# Changing a minibinder against TcrA, side chain by side chain

The target is the transcriptional regulatory protein TcrA: MRLLIVEDEKRLATSLARGLTAEGFAVDVVHDGLEGLHLAGQGLHDLVILDIMLPGMNGYRICAALRAAGHETPILMLTAKDGEYDEAEGLDTGADDYLTKPFSYVVLVARVRALLRRRAGSASPVLTAGTLRMDTAARRVHRGEEEVALTAKEFAVLEQLVLRAGEVVSKADILEHVWDFAYDGDPNIVEVYISTLRRKLGATAIRTVRGAGYRLEAL

The starting minibinder has 64 residues: DDERERRRARFFITLEIYLLFLLRQIEKMERKAENGEKITKKDIKKIIQILLKMIKAIIKEFNR

Predicted structure:
Amino acid sequence: MRLLIVEDEKRLATSLARGLTAEGFAVDVVHDGLEGLHLAGQGLHDLVILDIMLPGMNGYRICAALRAAGHETPILMLTAKDGEYDEAEGLDTGADDYLTKPFSYVVLVARVRALLRRRAGSASPVLTAGTLRMDTAARRVHRGEEEVALTAKEFAVLEQLVLRAGEVVSKADILEHVWDFAYDGDPNIVEVYISTLRRKLGATAIRTVRGAGYRLEAL
Amino acid sequence: DDERERRRARFFITLEIYLLFLLRQIEKMERKAENGEKITKKDIKKIIQILLKMIKAIIKEFNR
């Protein structure tokens, strides 16, 4: 899952990015509203965290512009209660949720996860690829009728592959999404988890694309 | 083990972000004073609210 943070306070943006990277997200950060609009408009992010008070273009305008262009990417607005922006203006801009400063980091993470679940699970919380089913709410995996027991890390690695089924997912992307930034061990740990997943799901379930990464094959 | 380390990291990031909000509020109040603007009860209440949230987070971590 890839997040965009648009926040002009660099220390706050850095702290949020560090925390969200440790939660398993890839995180892009910008400090300017026009740059934020440009990047969010590319459609590469799964969620945008958007401050209202930005140089270049305020967050309300950015949200309105994205919706007018047909982008449905979840937007979490960061708002202030000091009277510079009314709640009424914030409520009708097309944002998916609002979080008032000062906010708890734990609450922010929970809101991000809830928005991502709602987008992915508006049809179902179950990810599928052929006979493989991943229930992301129950944290359970089935191959056909058979439940496959996975550890939390094995589940997180497999989830990255299923979310991008048919695509090559790099070792670096898996590492960034599944291990936090404090992990300083061997990047080849990803290969150990891929080997384990092949053992549990089948030798042909995951293809290595040499020099590029891994791809989930149809089961 | 990995869950304990993630919980500890979340605690420190939570404190760091509250400290940043506190600093931002203090800087705002300093700018108001420099510009001859009054420090309001709302400004002070925000300081107190942030401090109480930090204390609550610390107490919760020590009670785990």

All structures and binding effects here are computed estimates that only experiments could confirm.

## Asp2 to Ser

Does removing a negative charge from the start of the binder's first helix matter?

Result: The change is predicted to be neutral. Neither side chain makes lasting contact with TcrA, and the starting design stays.

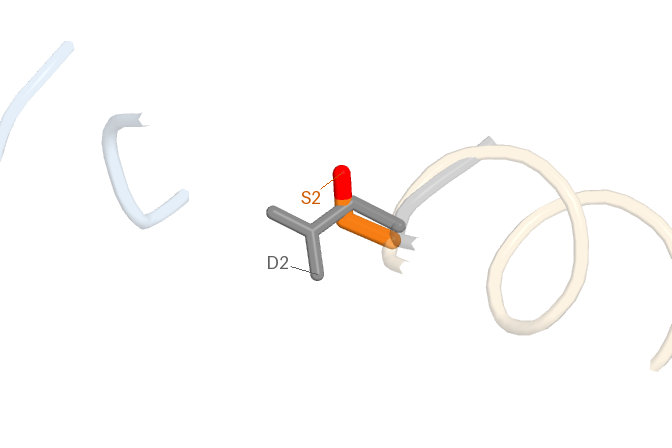
Asp2 to Ser, with the old side chain gray and the new orange; target residues, blue in other close-ups, are too distant to appear. Dashes in these pictures mark polar contacts in a single prediction; a bond that most other predictions lack is treated as absent in the text.

## Glu16 to Arg, Leu23 to Ala, Lys42 to Arg

What happens when a charge reversal accompanies two other changes?

Result: The modelled interface deteriorates sharply. Binder Glu16 hydrogen-bonds to target Ser15 and forms a salt bridge with target Arg18. Arg16 instead puts two positive charges together, a likely source of repulsion. Glancing contacts with target Arg11 and Asp82 also disappear, and the binder shifts.

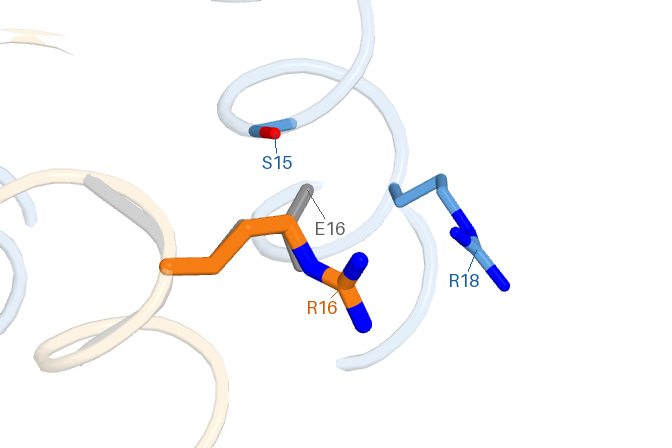
Glu16 to Arg, beside target Ser15 and Arg18.

## Glu16 to Met, Leu23 to Gln, Lys42 to Thr

How do uncharged residues fare at the same positions?

Result: By the model, this mutant is far less likely to bind than the starting design. It cannot be placed reliably on TcrA. Methionine cannot form the salt bridge to target Arg18, so both mutants point to the value of binder Glu16, though neither isolates it.

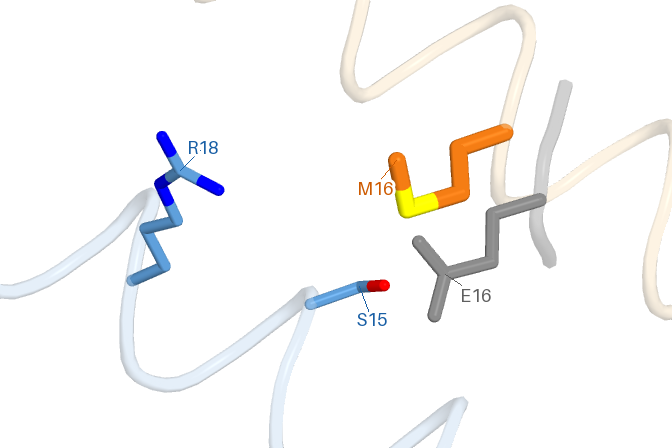
Glu16 to Met, with target Ser15 and Arg18.

## Phe12 to Leu, Ile17 to Phe, Leu20 to Ile, Lys53 to Leu

What comes of reshaping three hydrophobic side chains and adding another?

Result: The modelled interface improves, making this the best design so far. Binder Phe17 keeps isoleucine's contacts with target Leu12, Ser15, Leu16 and Tyr105, and also reaches Phe103 and Ser104. Binder Ile20 stays against target Arg11 and adds Glu9 and Leu12. On the binder's second helix, Leu53 rests on target Pro102, which lysine only grazed. Position 12 stays out of contact.

Binder Thr14 also gains a hydrogen bond to the backbone of target Tyr105. Fuller coverage of this largely nonpolar patch may explain the gain, but no single change can claim it. All four carry forward.

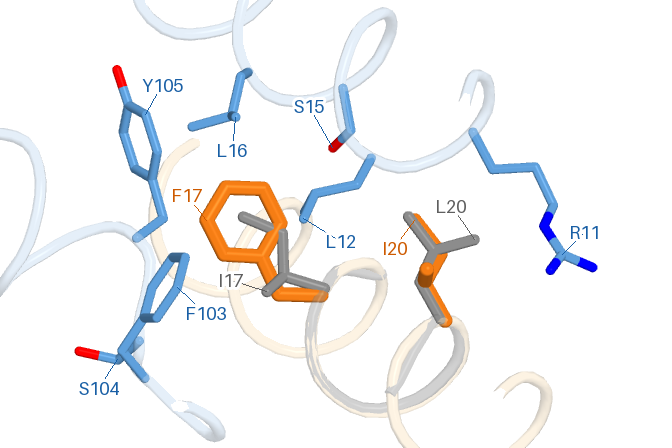
Ile17 to Phe and Leu20 to Ile, among target Arg11, Leu12, Leu16, Phe103 and Tyr105.

## Arg10 to Tyr

How does an aromatic ring compare with a positive charge here?

Result: The modelled interface holds about level. Binder Arg10 forms a salt bridge with target Glu23 but lies near the target's positive Arg113. Tyrosine hydrogen-bonds to Glu23, keeps touching target Tyr105 and adds Val106. Gains and losses may cancel, and arginine stays.

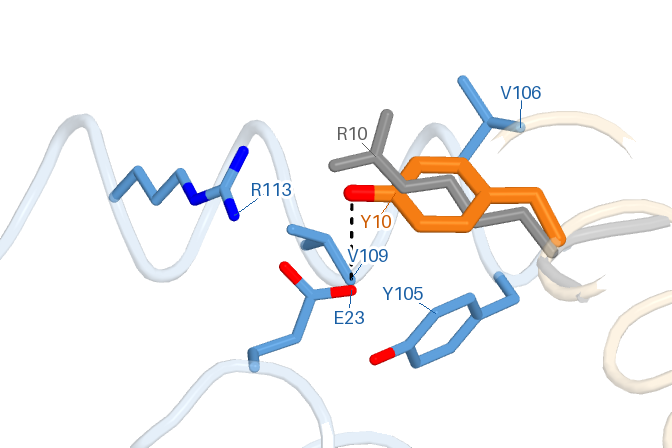
Arg10 to Tyr, near target Glu23, Tyr105, Val106 and Arg113.

## Ile13 to Asn, Lys42 to Asn, Ala57 to Trp

What do two polar amides and a bulky ring do?

Result: Together they are predicted to be strongly deleterious, and no dependable bound arrangement emerges. Binder Ile13 lies against target Tyr105, whereas Lys42 and Ala57 have little or no contact. Asparagine may suit that ring poorly, though the other changes could contribute.

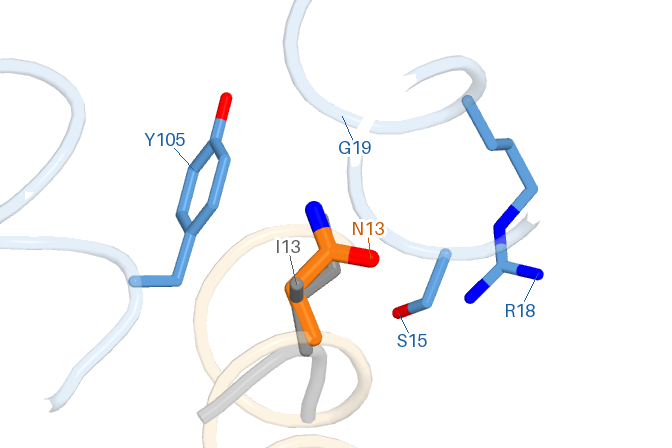
Ile13 to Asn, overlaid on the earlier pose beside target Ser15, Arg18, Gly19 and Tyr105.

## Arg10 to Tyr, Ile13 to Phe, Leu15 to Ile

What if the first helix takes two more rings and an isoleucine?

Result: The model makes this mutant much less likely to bind than the best design so far. Binder Phe13 reaches target Ser15 and Gly19, but the binder moves and its Tyr10 touches only target Tyr105. The hydrogen bonds from binder Thr14 and Glu16 are lost, which may outweigh the new packing. Position 15 makes no lasting contact either way.

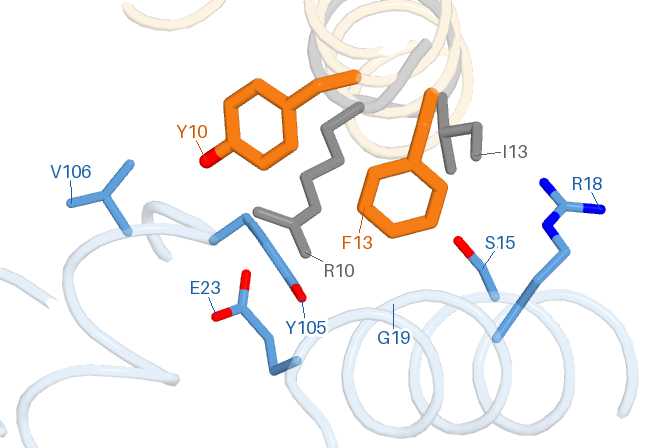
Ile13 to Phe and Arg10 to Tyr, with target Ser15, Gly19, Glu23 and Tyr105.

## Arg10 to Val, Glu27 to Asp, Ile50 to Lys

How does the binder respond to two shorter side chains and a new charge?

Result: The modelled interface deteriorates badly. Binder Val10 gives up the salt bridge to target Glu23, Asp27 loses the one to target Arg11, and Lys50 leaves target Pro102. New salt bridges, from binder Arg6 to target Glu23 and binder Lys46 to target Asp82, apparently cannot compensate.

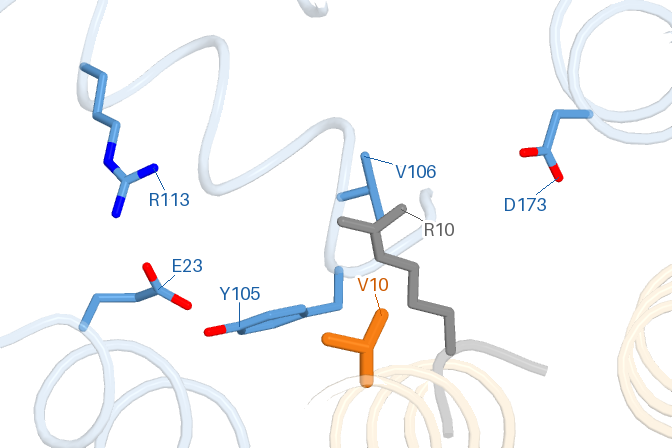
Arg10 to Val, near target Glu23, Tyr105, Val106 and Arg113.

## Phe17 to Tyr, Ile20 to Thr, Lys56 to Ala

What is the effect of adding two hydroxyl groups and trimming a lysine?

Result: The combination is predicted to be highly deleterious, leaving the binder's placement uncertain. Binder Phe17 and Ile20 cover a patch that includes target Leu12, Leu16 and Phe103, while Lys56 only brushes target Phe181. Burying hydroxyls without hydrogen-bond partners is costly and is a plausible cause.

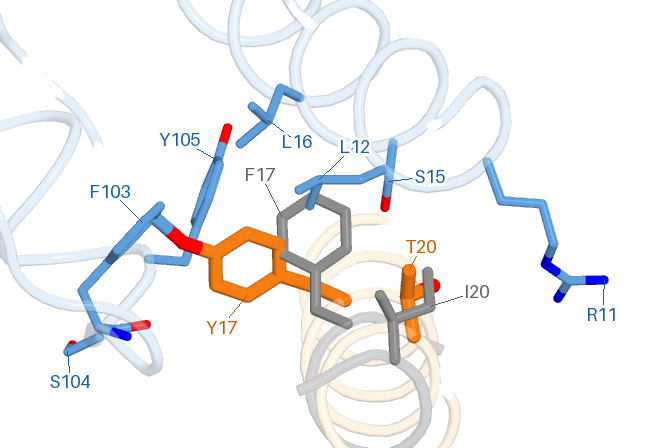
Phe17 to Tyr and Ile20 to Thr, among target Arg11, Leu12, Leu16 and Phe103.

## Ala9 to Arg, Arg10 to Tyr, Arg24 to Gln

What happens when Tyr10 comes with a neighboring arginine and a glutamine farther along?

Result: By the model, this mutant is more likely to bind, and it becomes the best design so far. Unlike alanine, binder Arg9 reaches the target, touching Ala22 and taking over the salt bridge to Glu23. Binder Tyr10 hydrogen-bonds to that glutamate and lies against target Tyr105 and Val106. Binder Gln24 replaces a salt bridge to target Glu9 with a hydrogen bond.

Since Tyr10 alone is predicted to be neutral, the gain seems to need at least one companion change, perhaps because Arg9 preserves the charge pairing.

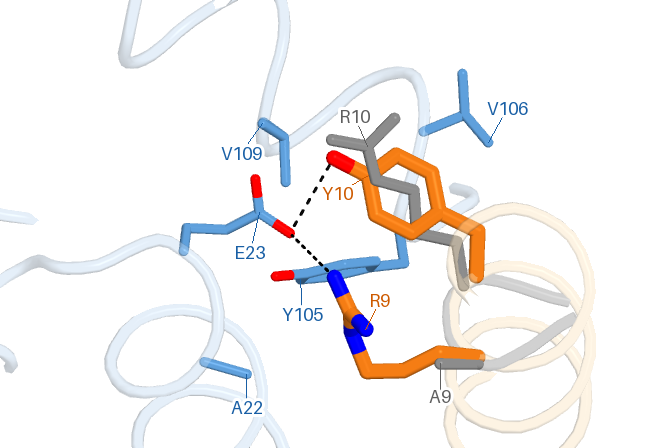
Arg10 to Tyr and Ala9 to Arg, beside target Ala22, Glu23, Tyr105 and Val106.

## Phe17 to Leu

Does binder position 17 need a ring?

Result: The change is predicted to be neutral. Leucine keeps target Leu16, Phe103 and Tyr105 while losing Leu12, Ser15, Ser104 and Leu108. The retained hydrophobic contacts appear sufficient, so a broader footprint need not mean a better design. Phe17 stays.

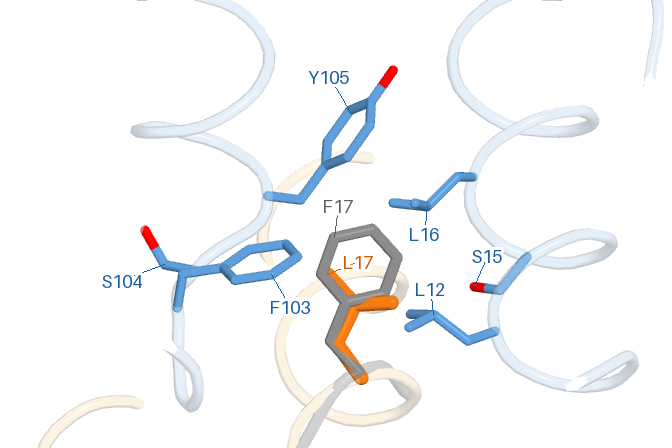
Phe17 to Leu, among target Leu12, Leu16, Phe103 and Tyr105.

## Ile13 to Phe

How does this phenylalanine fare as a single change?

Result: The modelled interface improves, and Phe13 joins the best design so far. Isoleucine touches only target Tyr105, while the ring also covers Arg18 and Gly19. Glycine has no side chain, which probably leaves room for a flat ring on the target helix. The gain comes despite losses elsewhere, including binder Lys28's salt bridge to target Asp82.

The earlier Phe13 mutant carries Ile15 and lacks Arg9 and Gln24, so its poor showing likely reflects that different context.

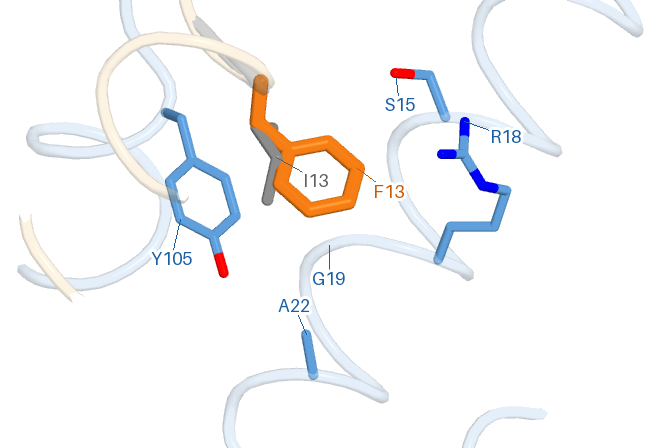
Ile13 to Phe, with target Arg18, Gly19, Ala22 and Tyr105.

## Tyr10 to Leu, Tyr18 to Leu, Phe21 to Tyr, Glu27 to Lys

What follows from exchanging three aromatic residues and reversing a charge?

Result: The modelled interface deteriorates severely. Binder Lys27 faces target Arg11 with a like charge where glutamate formed a salt bridge. Binder Leu18 loses tyrosine's packing against target Pro102 and Ser104, and binder Tyr21 loses target Phe103. Leu10 keeps its predecessor's partners, making the other changes likelier causes.

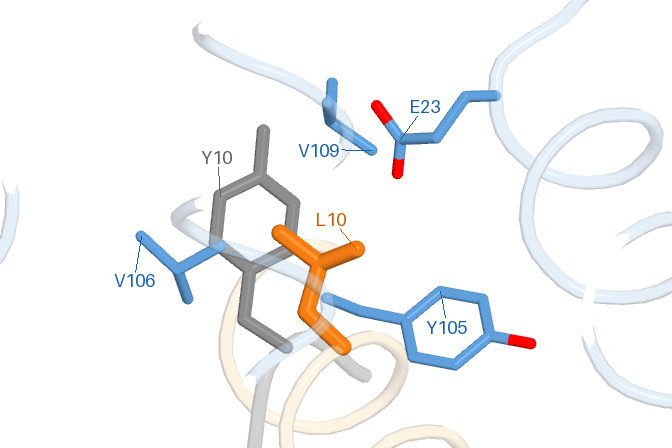
Tyr10 to Leu, near target Glu23, Tyr105 and Val106.

## Ile20 to Val, Lys28 to Tyr, Gln49 to Glu, Lys60 to Glu

How do a smaller side chain, a ring and two acids work together?

Result: This mutant is far less likely to bind, by the model. Binder Val20 still meets target Arg11 and Leu12, but Glu49 only skims target Pro102, where glutamine packed. Positions 28 and 60 stay out of contact. The binder shifts, and its Arg9 loses the salt bridge to target Glu23. Which change drives this is unclear.

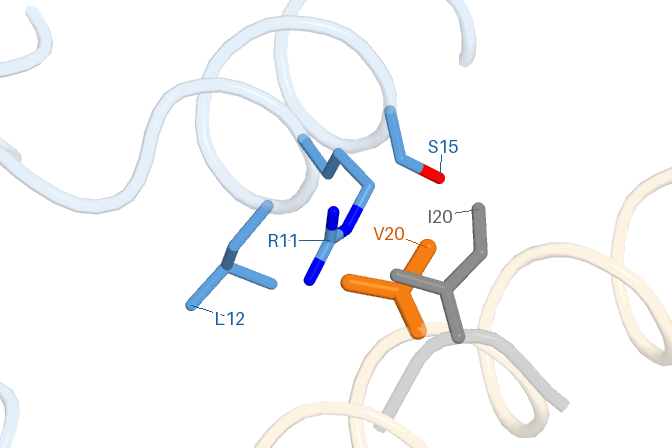
Ile20 to Val, beside target Arg11, Leu12 and Ser15.

## Asp1 to Glu, Asp2 to Ser, Ala33 to Ser

Do modest changes near the ends of the binder's first helix matter?

Result: They are predicted to be strongly deleterious and are not kept. None of these positions holds a steady contact with TcrA, before or after. Binder Thr14 loses its hydrogen bond to target Tyr105, but the contacts do not readily explain so large a drop.

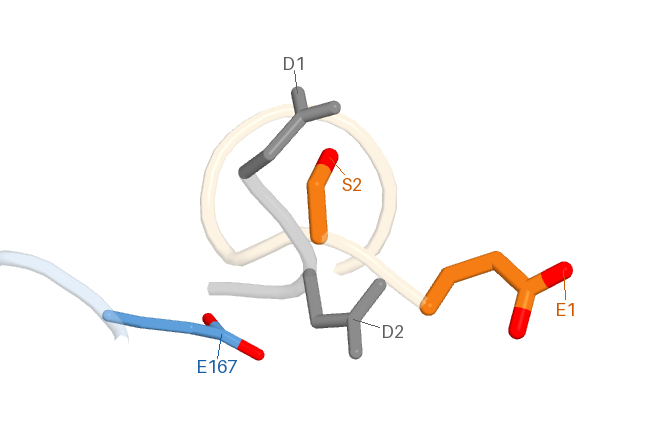
Asp2 to Ser and Asp1 to Glu, with target Glu167.

## What TcrA wants from a binder

The best design overall carries Ala9 to Arg, Arg10 to Tyr, Phe12 to Leu, Ile13 to Phe, Ile17 to Phe, Leu20 to Ile, Arg24 to Gln and Lys53 to Leu. Its interface is confidently modelled and improves greatly on the start.

Final sequence: DDERERRRRYFLFTLEFYLIFLLQQIEKMERKAENGEKITKKDIKKIIQILLLMIKAIIKEFNR

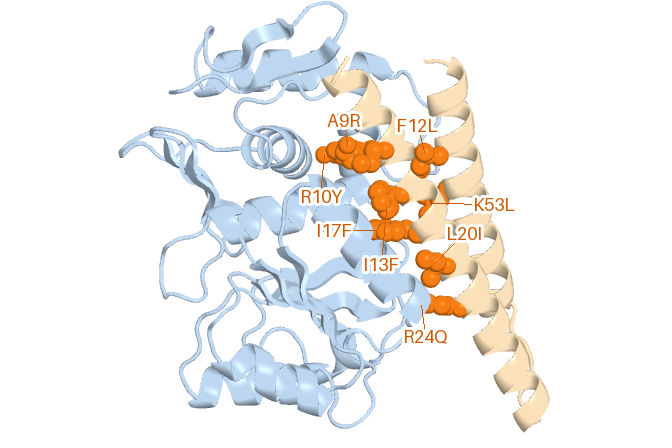
The final complex, with TcrA pale blue, the binder pale orange and changed side chains as orange spheres.

The predictions favor a hydrophobic stripe along the binder's first helix. Tyr10 and Phe13 lie against target Tyr105, Phe or Leu at position 17 meets target Leu16 and Phe103, and Ile20 and Phe21 cover target Leu12. Binder Tyr18 and Phe21 join Gln49, Ile50 and Leu53 of the second helix around target Pro102. Only Phe13 shows a predicted gain as a single change.

Around this stripe, they favor matched polar partners: binder Arg9 with target Glu23, binder Glu16 with target Ser15 and Arg18, and binder Glu27 with target Arg11. Binder Thr14 and Gln24 add hydrogen bonds to the target's Tyr105 backbone and Glu9, respectively.

The predictions disfavor positive charges at binder positions 16 and 27, removal of the salt bridges there, and more polar residues at 13, 17, 20, 21 and 50. Each of these cautions is inferred from mutants with several changes at once.